Nanobody designs against a TOD1/MUCI70 glycosyltransferase-like domain

The target is the TOD1/MUCI70 glycosyltransferase-like domain-containing protein of Phaeodactylibacter xiamenensis.

Target sequence: MQFTGSAILSLFREALRQSPFVLFRHPYRDCIYEEADWCTRHHKDDPVLIQKTVDTIRTQNYPPHQGLAACGLIARQHHHAAVIQFSNAWWHFYQQHSRRDQLSFNYIAWQQQLPFRALPINIYDNPYLSIAPHKNRG

Starting nanobody, numbered sequentially along the chain: QVQLVESGGGLVQAEGSLRLSCLVSGDISSYSGLGWYRQAPGKQREFVARIYDDGDTYYADSVRGRFTISKDNSKKTLYLQMGSLQPEDTAVYYCRLIYYNGYWGQGTQVTVSS

Folding the sequences together gives this model.
Amino acid sequence: MQFTGSAILSLFREALRQSPFVLFRHPYRDCIYEEADWCTRHHKDDPVLIQKTVDTIRTQNYPPHQGLAACGLIARQHHHAAVIQFSNAWWHFYQQHSRRDQLSFNYIAWQQQLPFRALPINIYDNPYLSIAPHKNRG
Amino acid sequence: QVQLVESGGGLVQAEGSLRLSCLVSGDISSYSGLGWYRQAPGKQREFVARIYDDGDTYYADSVRGRFTISKDNSKKTLYLQMGSLQPEDTAVYYCRLIYYNGYWGQGTQVTVSS
């Protein structure tokens, strides 16, 4: 992932003045449950872990169509108490569930009441970011 | 702390209109927007509409074209203008911060009679 440095830093700086945690809206989907189905169909993680993740989230009555973040780029205030609390909860969730950020970020932020802003920029198609091919996704 | 209070519900005949209001108290500048959910008797709560802090809107398919979400930042009020109401729209309507596990208040009852 490549950036146009000064443009993206300015964008984050402005957004971080209002929120301690900033990332981007998912450009194509808005529901964690639909994202889980998409991930299963496209083999993005072990389907047993995806199902375990969905079952946990559903048991907690997480609403459908709550919105969905694209987690490829995140800016945050490292020392903000809500960010620390969220980060700890998110890490613990990961150790027992799917490794797809987009199957857990919105749920953990919801559960932990993290104030965050999801900017309307498609991180895959925008004038601020270039995505270079570099990962073997297995 | 953020509080959200719904009002404007009532009894209306099919094809009628209502406007719901949601009064916001507290600072919401750290959040991405506001939305409406509804719950009919014996059913799970379902998404109706949301408006992001930049003004973008998103609607459930069942209400698209009939309902309009809007906000007035100076009055700290979220609105849902409901038109062409049908008996299937009968529900308690709730407003919420999007992405946020907050309180489900009392809501406001909308009843659409034939």

Every structure and binding outcome here is computed, and none is measured in an experiment.

Design 1. The replacement is S to T at position 30, in CDR1. The binder's S30 rests against target S19 and hydrogen bonds with Q18, S19 and F116. Where this replacement is made, predicted affinity is roughly preserved. T30 only grazes the same patch, which suggests that the serine's bonds contribute little. The starting sequence remains the incumbent.

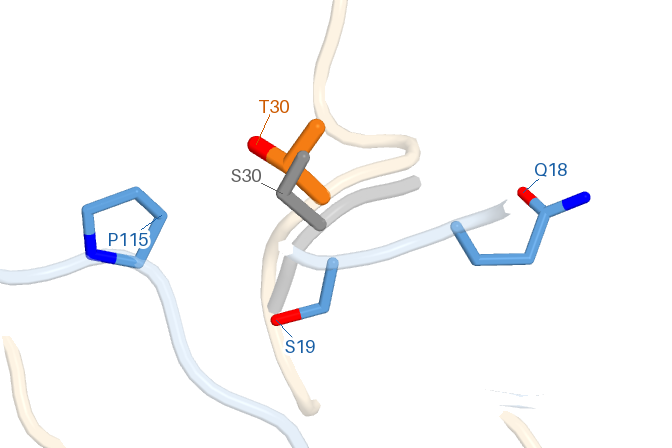
S to T at binder position 30 near target Q18, S19 and P115, with the old side chain gray, the new one orange and target residues blue. Only one of the repeated predictions is pictured each time, with dashes for its possible hydrogen bonds; the description keeps to bonds found in a majority of the models.

Design 2. The replacements are S to G at position 30 and Y to H at position 100, in CDR3. S30 has the contacts just described, and Y100 lies against target Q113. The computed verdict on the pair is essentially unchanged binding. G30 keeps a backbone hydrogen bond to target S19, while H100 touches L114 and F116 and bonds to the L114 backbone. Both positions seem tolerant, although opposing effects could cancel. Neither replacement is kept.

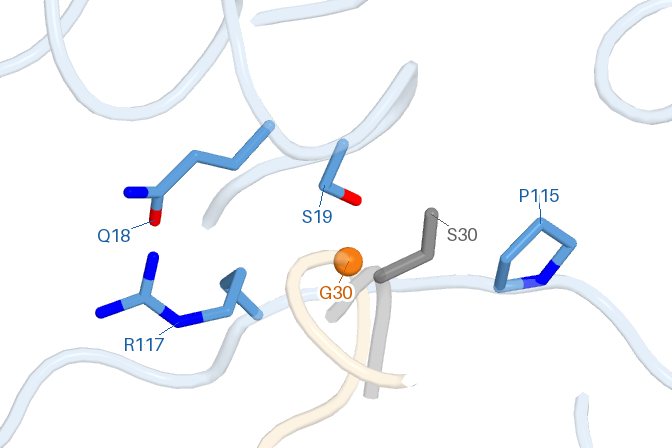
S to G at binder position 30, with target Q18, S19, P115 and R117.

Design 3. The replacement is Y to K at position 58, in CDR2, where the tyrosine only brushes target D30. Grafting it onto the incumbent greatly improves the predicted grip on the target. K58 forms salt bridges with target D30 and E34 and lies against H65. A long, positive side chain probably suits this acidic patch much better than a neutral ring. Elsewhere, binder Y37 gains contact with target P64 and binder I98 with Q66, while S30 loses its hydrogen bonds. This design becomes the incumbent.

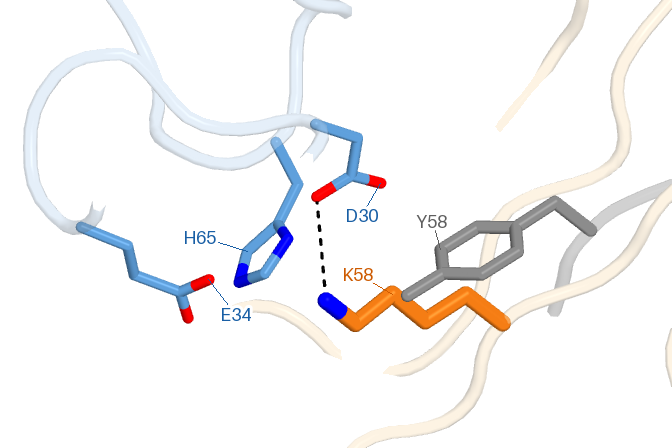
Y to K at binder position 58, with target D30, E34 and H65.

Design 4. The replacement is N to T at position 101, in CDR3. N101 touches target W110 and Q113 and hydrogen bonds to the W110 backbone. With threonine here, predicted affinity slips. T101 retains only the contact with W110, and neighboring bonds rearrange, with binder Y99 losing its bond to Q113. The shorter, branched side chain may fit this end of the target helix less well than the amide. N101 stays.

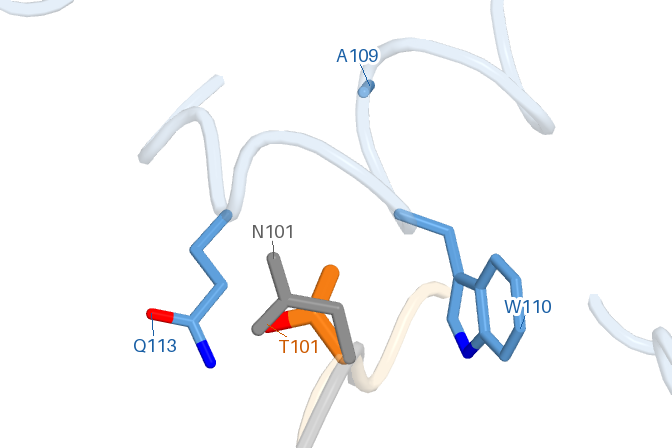
N to T at binder position 101, with the old binder laid onto the new pose and target A109, W110 and Q113 drawn.

Design 5. The replacements are Y to T at position 99 and Y to S at position 100, both in CDR3. Y99 lies against target A109, W110, Q113, L114 and F116, with hydrogen bonds from both its side chain and its backbone. Y100 bonds to target W110 through its backbone. The predicted verdict is reduced binding. T99 holds only Q66 and F116, while S100 keeps the W110 bond. The smaller contact surface could be responsible, but the two replacements cannot be separated here. Both are dropped.

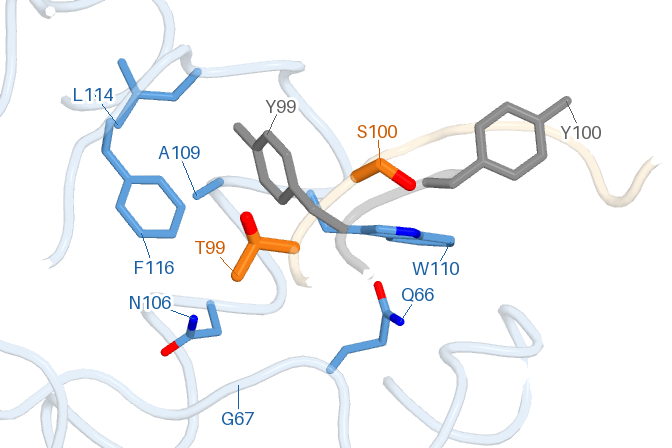
Y to T at binder position 99 and Y to S at 100, with target Q66, G67, N106, A109, W110, L114 and F116.

Design 6. The replacement is L to T at position 97, at the base of CDR3. L97 makes only glancing contact with target Q66. Grafting in threonine is predicted to loosen the grip severely. The complex cannot be modelled reliably, and so slight an original contact does not explain the loss. Leucine may instead support the nanobody's own core or loop shape, which a small polar residue would do poorly. L97 stays.

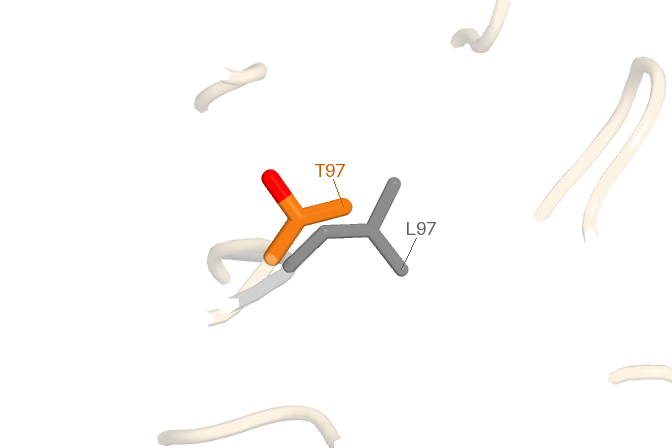
L to T at binder position 97, with the variant laid onto the earlier design's pose and no target residue close enough to draw.

Design 7. The replacement is R to H at position 50, in CDR2. R50 forms a salt bridge with target D30. Where histidine takes its place, computed affinity falls steeply. No trustworthy binding arrangement emerges. Histidine is shorter and mostly uncharged at neutral pH, so it probably cannot sustain the pairing with D30. The incumbent keeps R50.

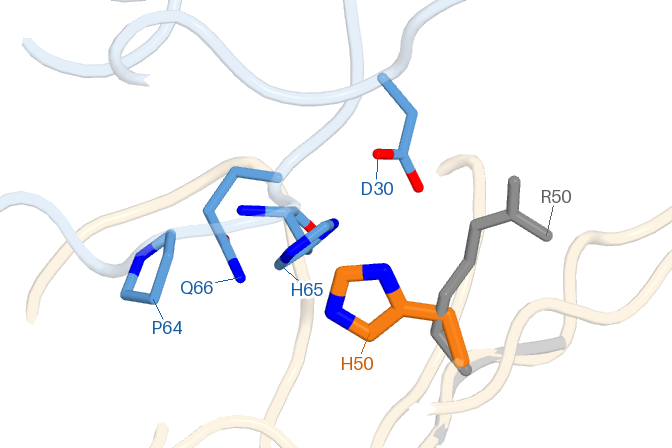
R to H at binder position 50, with the variant laid onto the earlier design's pose beside target D30, P64, H65 and Q66.

Design 8. The replacement is S to Q at position 32, in CDR1. In the incumbent, S32 has no consistent contact with the target. The computed verdict is improved binding. Q32 hydrogen bonds to the backbone of target F116, just before the strand holding R117 and A118. The longer side chain probably spans a gap that serine cannot reliably cross. This design becomes the incumbent.

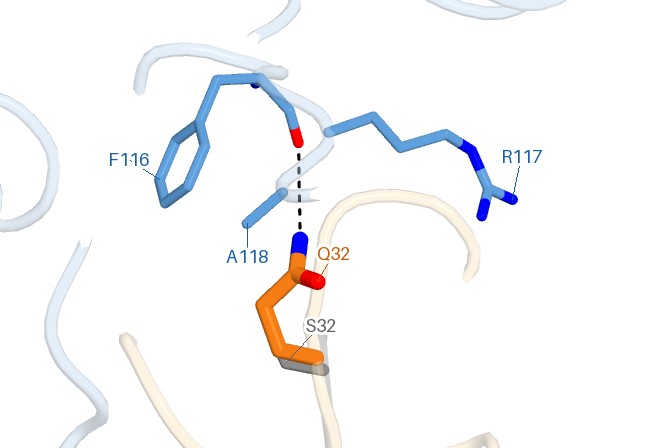
S to Q at binder position 32, with target F116, R117 and A118.

Design 9. The replacements are I to L at position 98 and Y to F at position 100, both in CDR3. I98 rests against target Q66, and the Y100 backbone bonds to target W110. Grafting the pair onto the incumbent improves its modelled grip. L98 and F100 make the same contacts as before. Elsewhere, binder Q32 gains contact with target R117 and a bond to the A118 backbone, and binder Y52 meets target G67. The binder may seat slightly differently, but neither replacement can be credited alone. Both are carried into the new incumbent.

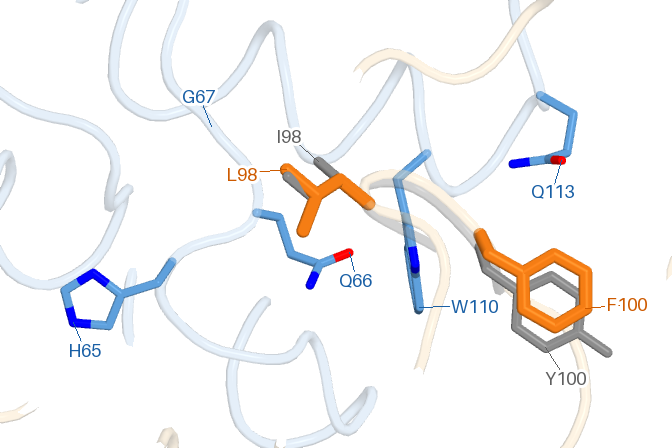
I to L at binder position 98 and Y to F at 100, with target H65, Q66, G67, W110 and Q113.

Design 10. The replacement is Y to T at position 99, this time alone. Y99 now touches target N106 and F116, hydrogen bonds to N106, and bonds through its backbone to Q66 and Q113. With this replacement, predicted affinity declines. T99 keeps the backbone bonds and the F116 contact but no longer reaches N106. The cause could be that lost contact or the way a side chain branched near the backbone fits the loop. Y99 stays.

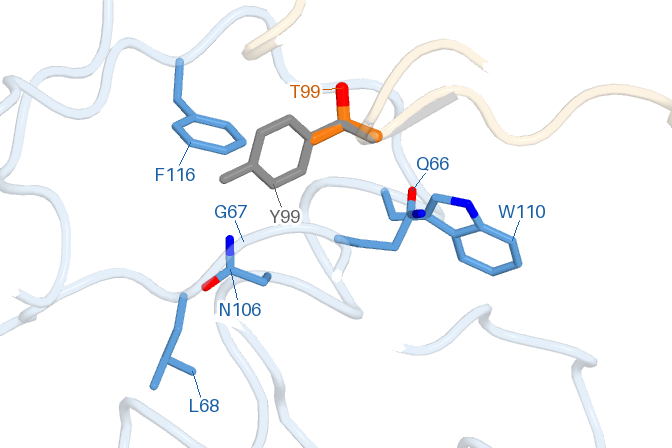
Y to T at binder position 99, with target Q66, G67, L68, N106, W110 and F116.

Design 11. The replacement is Q to N at position 32. Q32 bonds to the backbone of target F116 and A118 and lies along R117. The predicted verdict is weaker binding. N32 makes the same bonds but loses the R117 contact, and neighboring Y31 loses a bond to target Q113. An amide alone is apparently not enough, and glutamine's extra methylene seems to matter. Q32 stays.

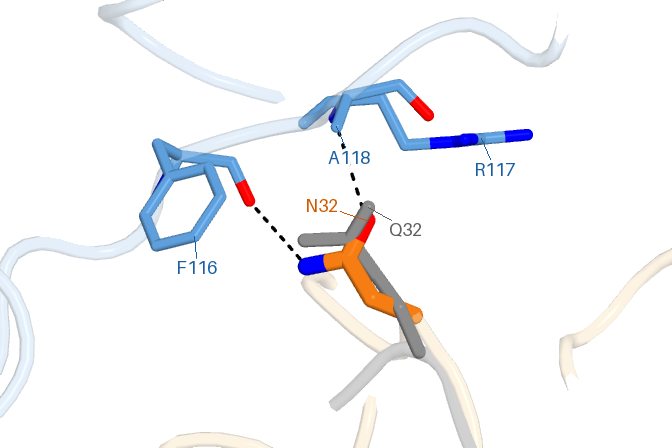
Q to N at binder position 32, with target F116, R117 and A118.

Design 12. The replacement is Y to S at position 99, where the tyrosine contacts target N106 and F116 and its backbone bonds to Q66 and Q113. Grafting in serine leaves the predicted grip about the same. S99 keeps only the backbone bonds, and binder Y37 gains a bond to the backbone of target H65. Serine gives up more contact than threonine yet fares better, so losing N106 is an inadequate explanation for design 10. Threonine's branching may be the greater problem. The incumbent is unchanged.

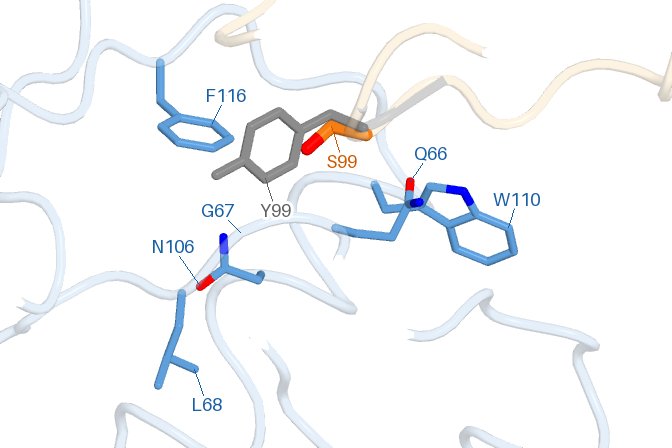
Y to S at binder position 99, with target Q66, G67, L68, N106, W110 and F116.

Design 13. The replacement is Y to I at position 52, in CDR2. Y52 sits against target R25 and G67. Where isoleucine is introduced, modelled affinity drops sharply. I52 has no lasting target contact, and binder Y31 and Y99 lose their bonds to target Q113. A flat aromatic ring can lie against an arginine, and a shorter aliphatic side chain probably cannot fill that role. Y52 stays.

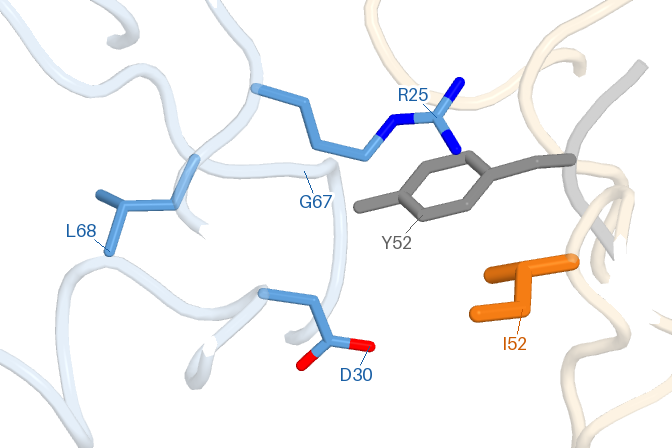
Y to I at binder position 52, with target R25, D30, G67 and L68.

Design 14. The replacement is Y to R at position 52, again removing the ring that meets target R25 and G67. The computed verdict is greatly reduced binding. R52 does reach R25, but it brings one positive charge close to another, and binder Q32 loses its contact with target R117. Repulsion probably adds to the cost of losing the ring. The incumbent stands.

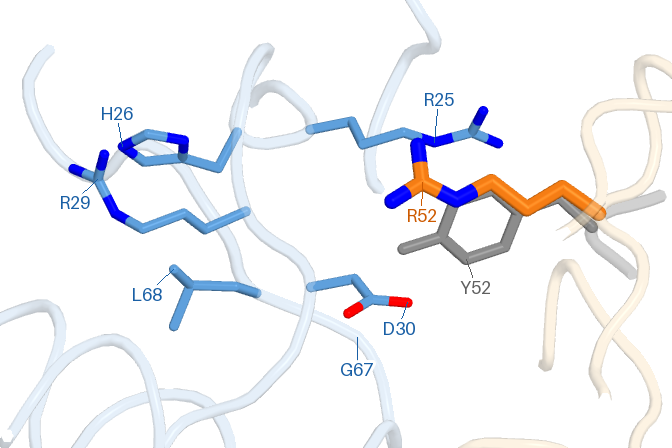
Y to R at binder position 52, with target R25, H26, R29, D30, G67 and L68.

Design 15. The replacement is F to M at position 100. F100 bonds to target W110 through its backbone. Grafting methionine onto the incumbent improves the predicted grip. M100 makes the same bond, so its own contacts do not explain the gain. Elsewhere, binder Y37 bonds to the target H65 backbone, binder R96 meets P63, and Y99 shifts to a backbone-to-backbone bond with Q66, while Y31 and Y99 release Q113. A more flexible side chain may let CDR3 settle differently. This design becomes the incumbent.

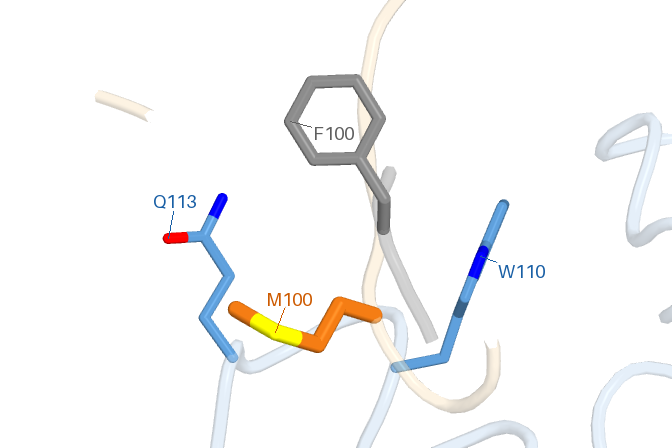
F to M at binder position 100, with target W110 and Q113.

Design 16. The replacement is N to Y at position 101, where the asparagine now simply rests against target W110. With tyrosine here, predicted affinity slips. Y101 also touches W110 and gains no further partner. The contacts do not account for the decline, though the similar result with threonine suggests that asparagine may suit the shape of this loop. N101 stays.

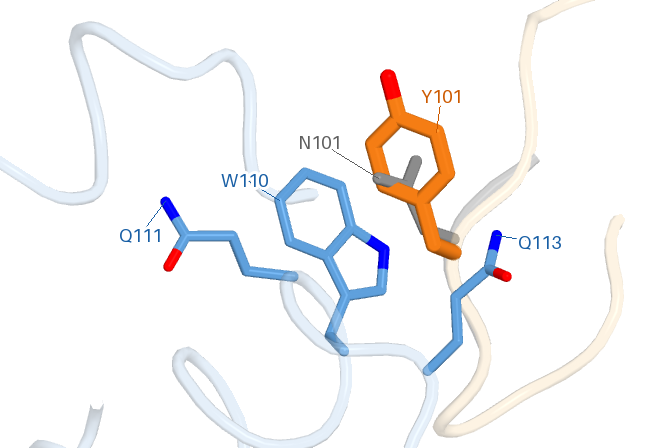
N to Y at binder position 101, with target W110, Q111 and Q113.

Design 17. The replacements are Q to S at position 32 and Y to F at position 52. Q32 hydrogen bonds to target F116, R117 and A118 and lies along R117, while Y52 contacts target R25. The predicted verdict is much weaker binding. S32 only skims R117 and A118, F52 touches R25 and D30, and binder M100 loses its bond to target W110. Undoing the replacement from design 8 probably contributes, but the cost of removing the tyrosine hydroxyl is not isolated. Both are dropped.

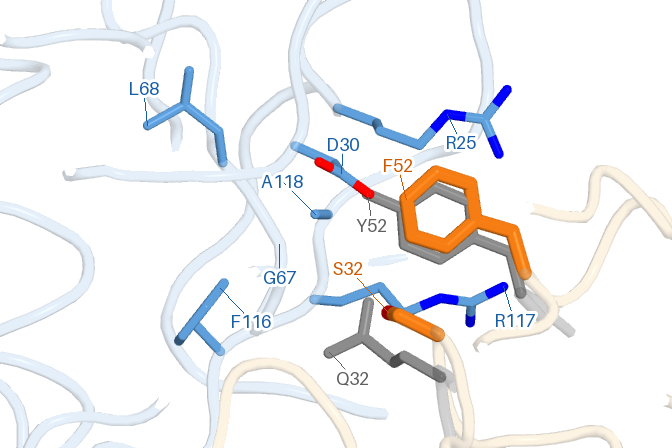
Q to S at binder position 32 and Y to F at 52, with target R25, D30, G67, L68, F116, R117 and A118.

Design 18. The replacement is Y to E at position 99. Y99 now lies against target G67 and F116 and forms a backbone-to-backbone bond with Q66. Grafting in glutamate drastically loosens the predicted grip. The modelling yields no dependable complex. Since serine is tolerated here, loss of the ring is unlikely to be the whole cause, and burying a negative charge beside F116 is a plausible one. Y99 stays.

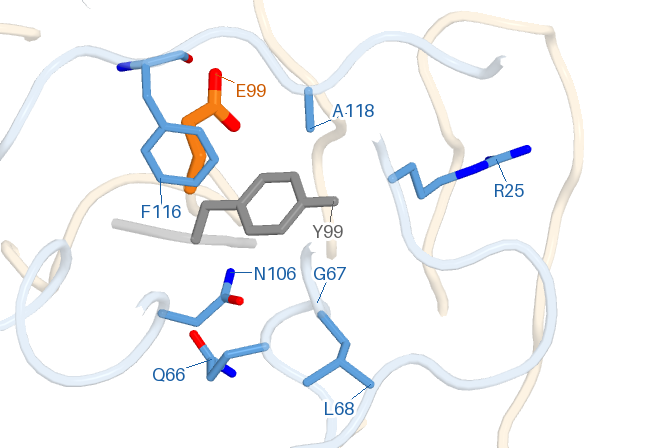
Y to E at binder position 99, with target R25, Q66, G67, L68, N106, F116 and A118.

The best design overall is design 15, which carries S to Q at position 32, Y to K at 58, I to L at 98 and Y to M at 100. Its interface is modelled with confidence, and it is predicted to bind far better than the starting nanobody.

Final sequence: QVQLVESGGGLVQAEGSLRLSCLVSGDISSYQGLGWYRQAPGKQREFVARIYDDGDTKYADSVRGRFTISKDNSKKTLYLQMGSLQPEDTAVYYCRLLYMNGYWGQGTQVTVSS

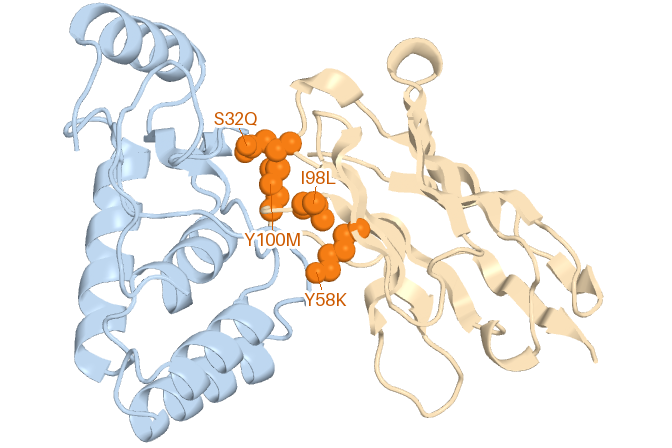
The whole final complex, with the target pale blue, the binder pale orange and the side chains that differ from the start as orange spheres.

Against this target, the predictions favor a CDR2 that matches both charged patches. Long, positive side chains at binder positions 50 and 58 meet target D30, with K58 also reaching E34. Tyrosine at 52 lies against target R25, flanked by the untested D53 and D54, which form salt bridges with it. In CDR1, position 32 favors a polar side chain as long as glutamine to engage target F116 to A118, while position 30 appears to matter little.

The target loop from P63 to G67 is held by framework Y37, F47 and W104, also untested, together with CDR3 residues R96, L98 and Y99. In CDR3 the predictions favor leucine at 97, tyrosine or serine at 99, methionine at 100 and asparagine at 101, the last two beside target W110. Leucine at 98 is supported only as part of a pair.

The predictions argue most strongly against histidine at 50, isoleucine or arginine at 52, threonine at 97 and glutamate at 99. They also disfavor shortening Q32, threonine at 99, and threonine or tyrosine at 101.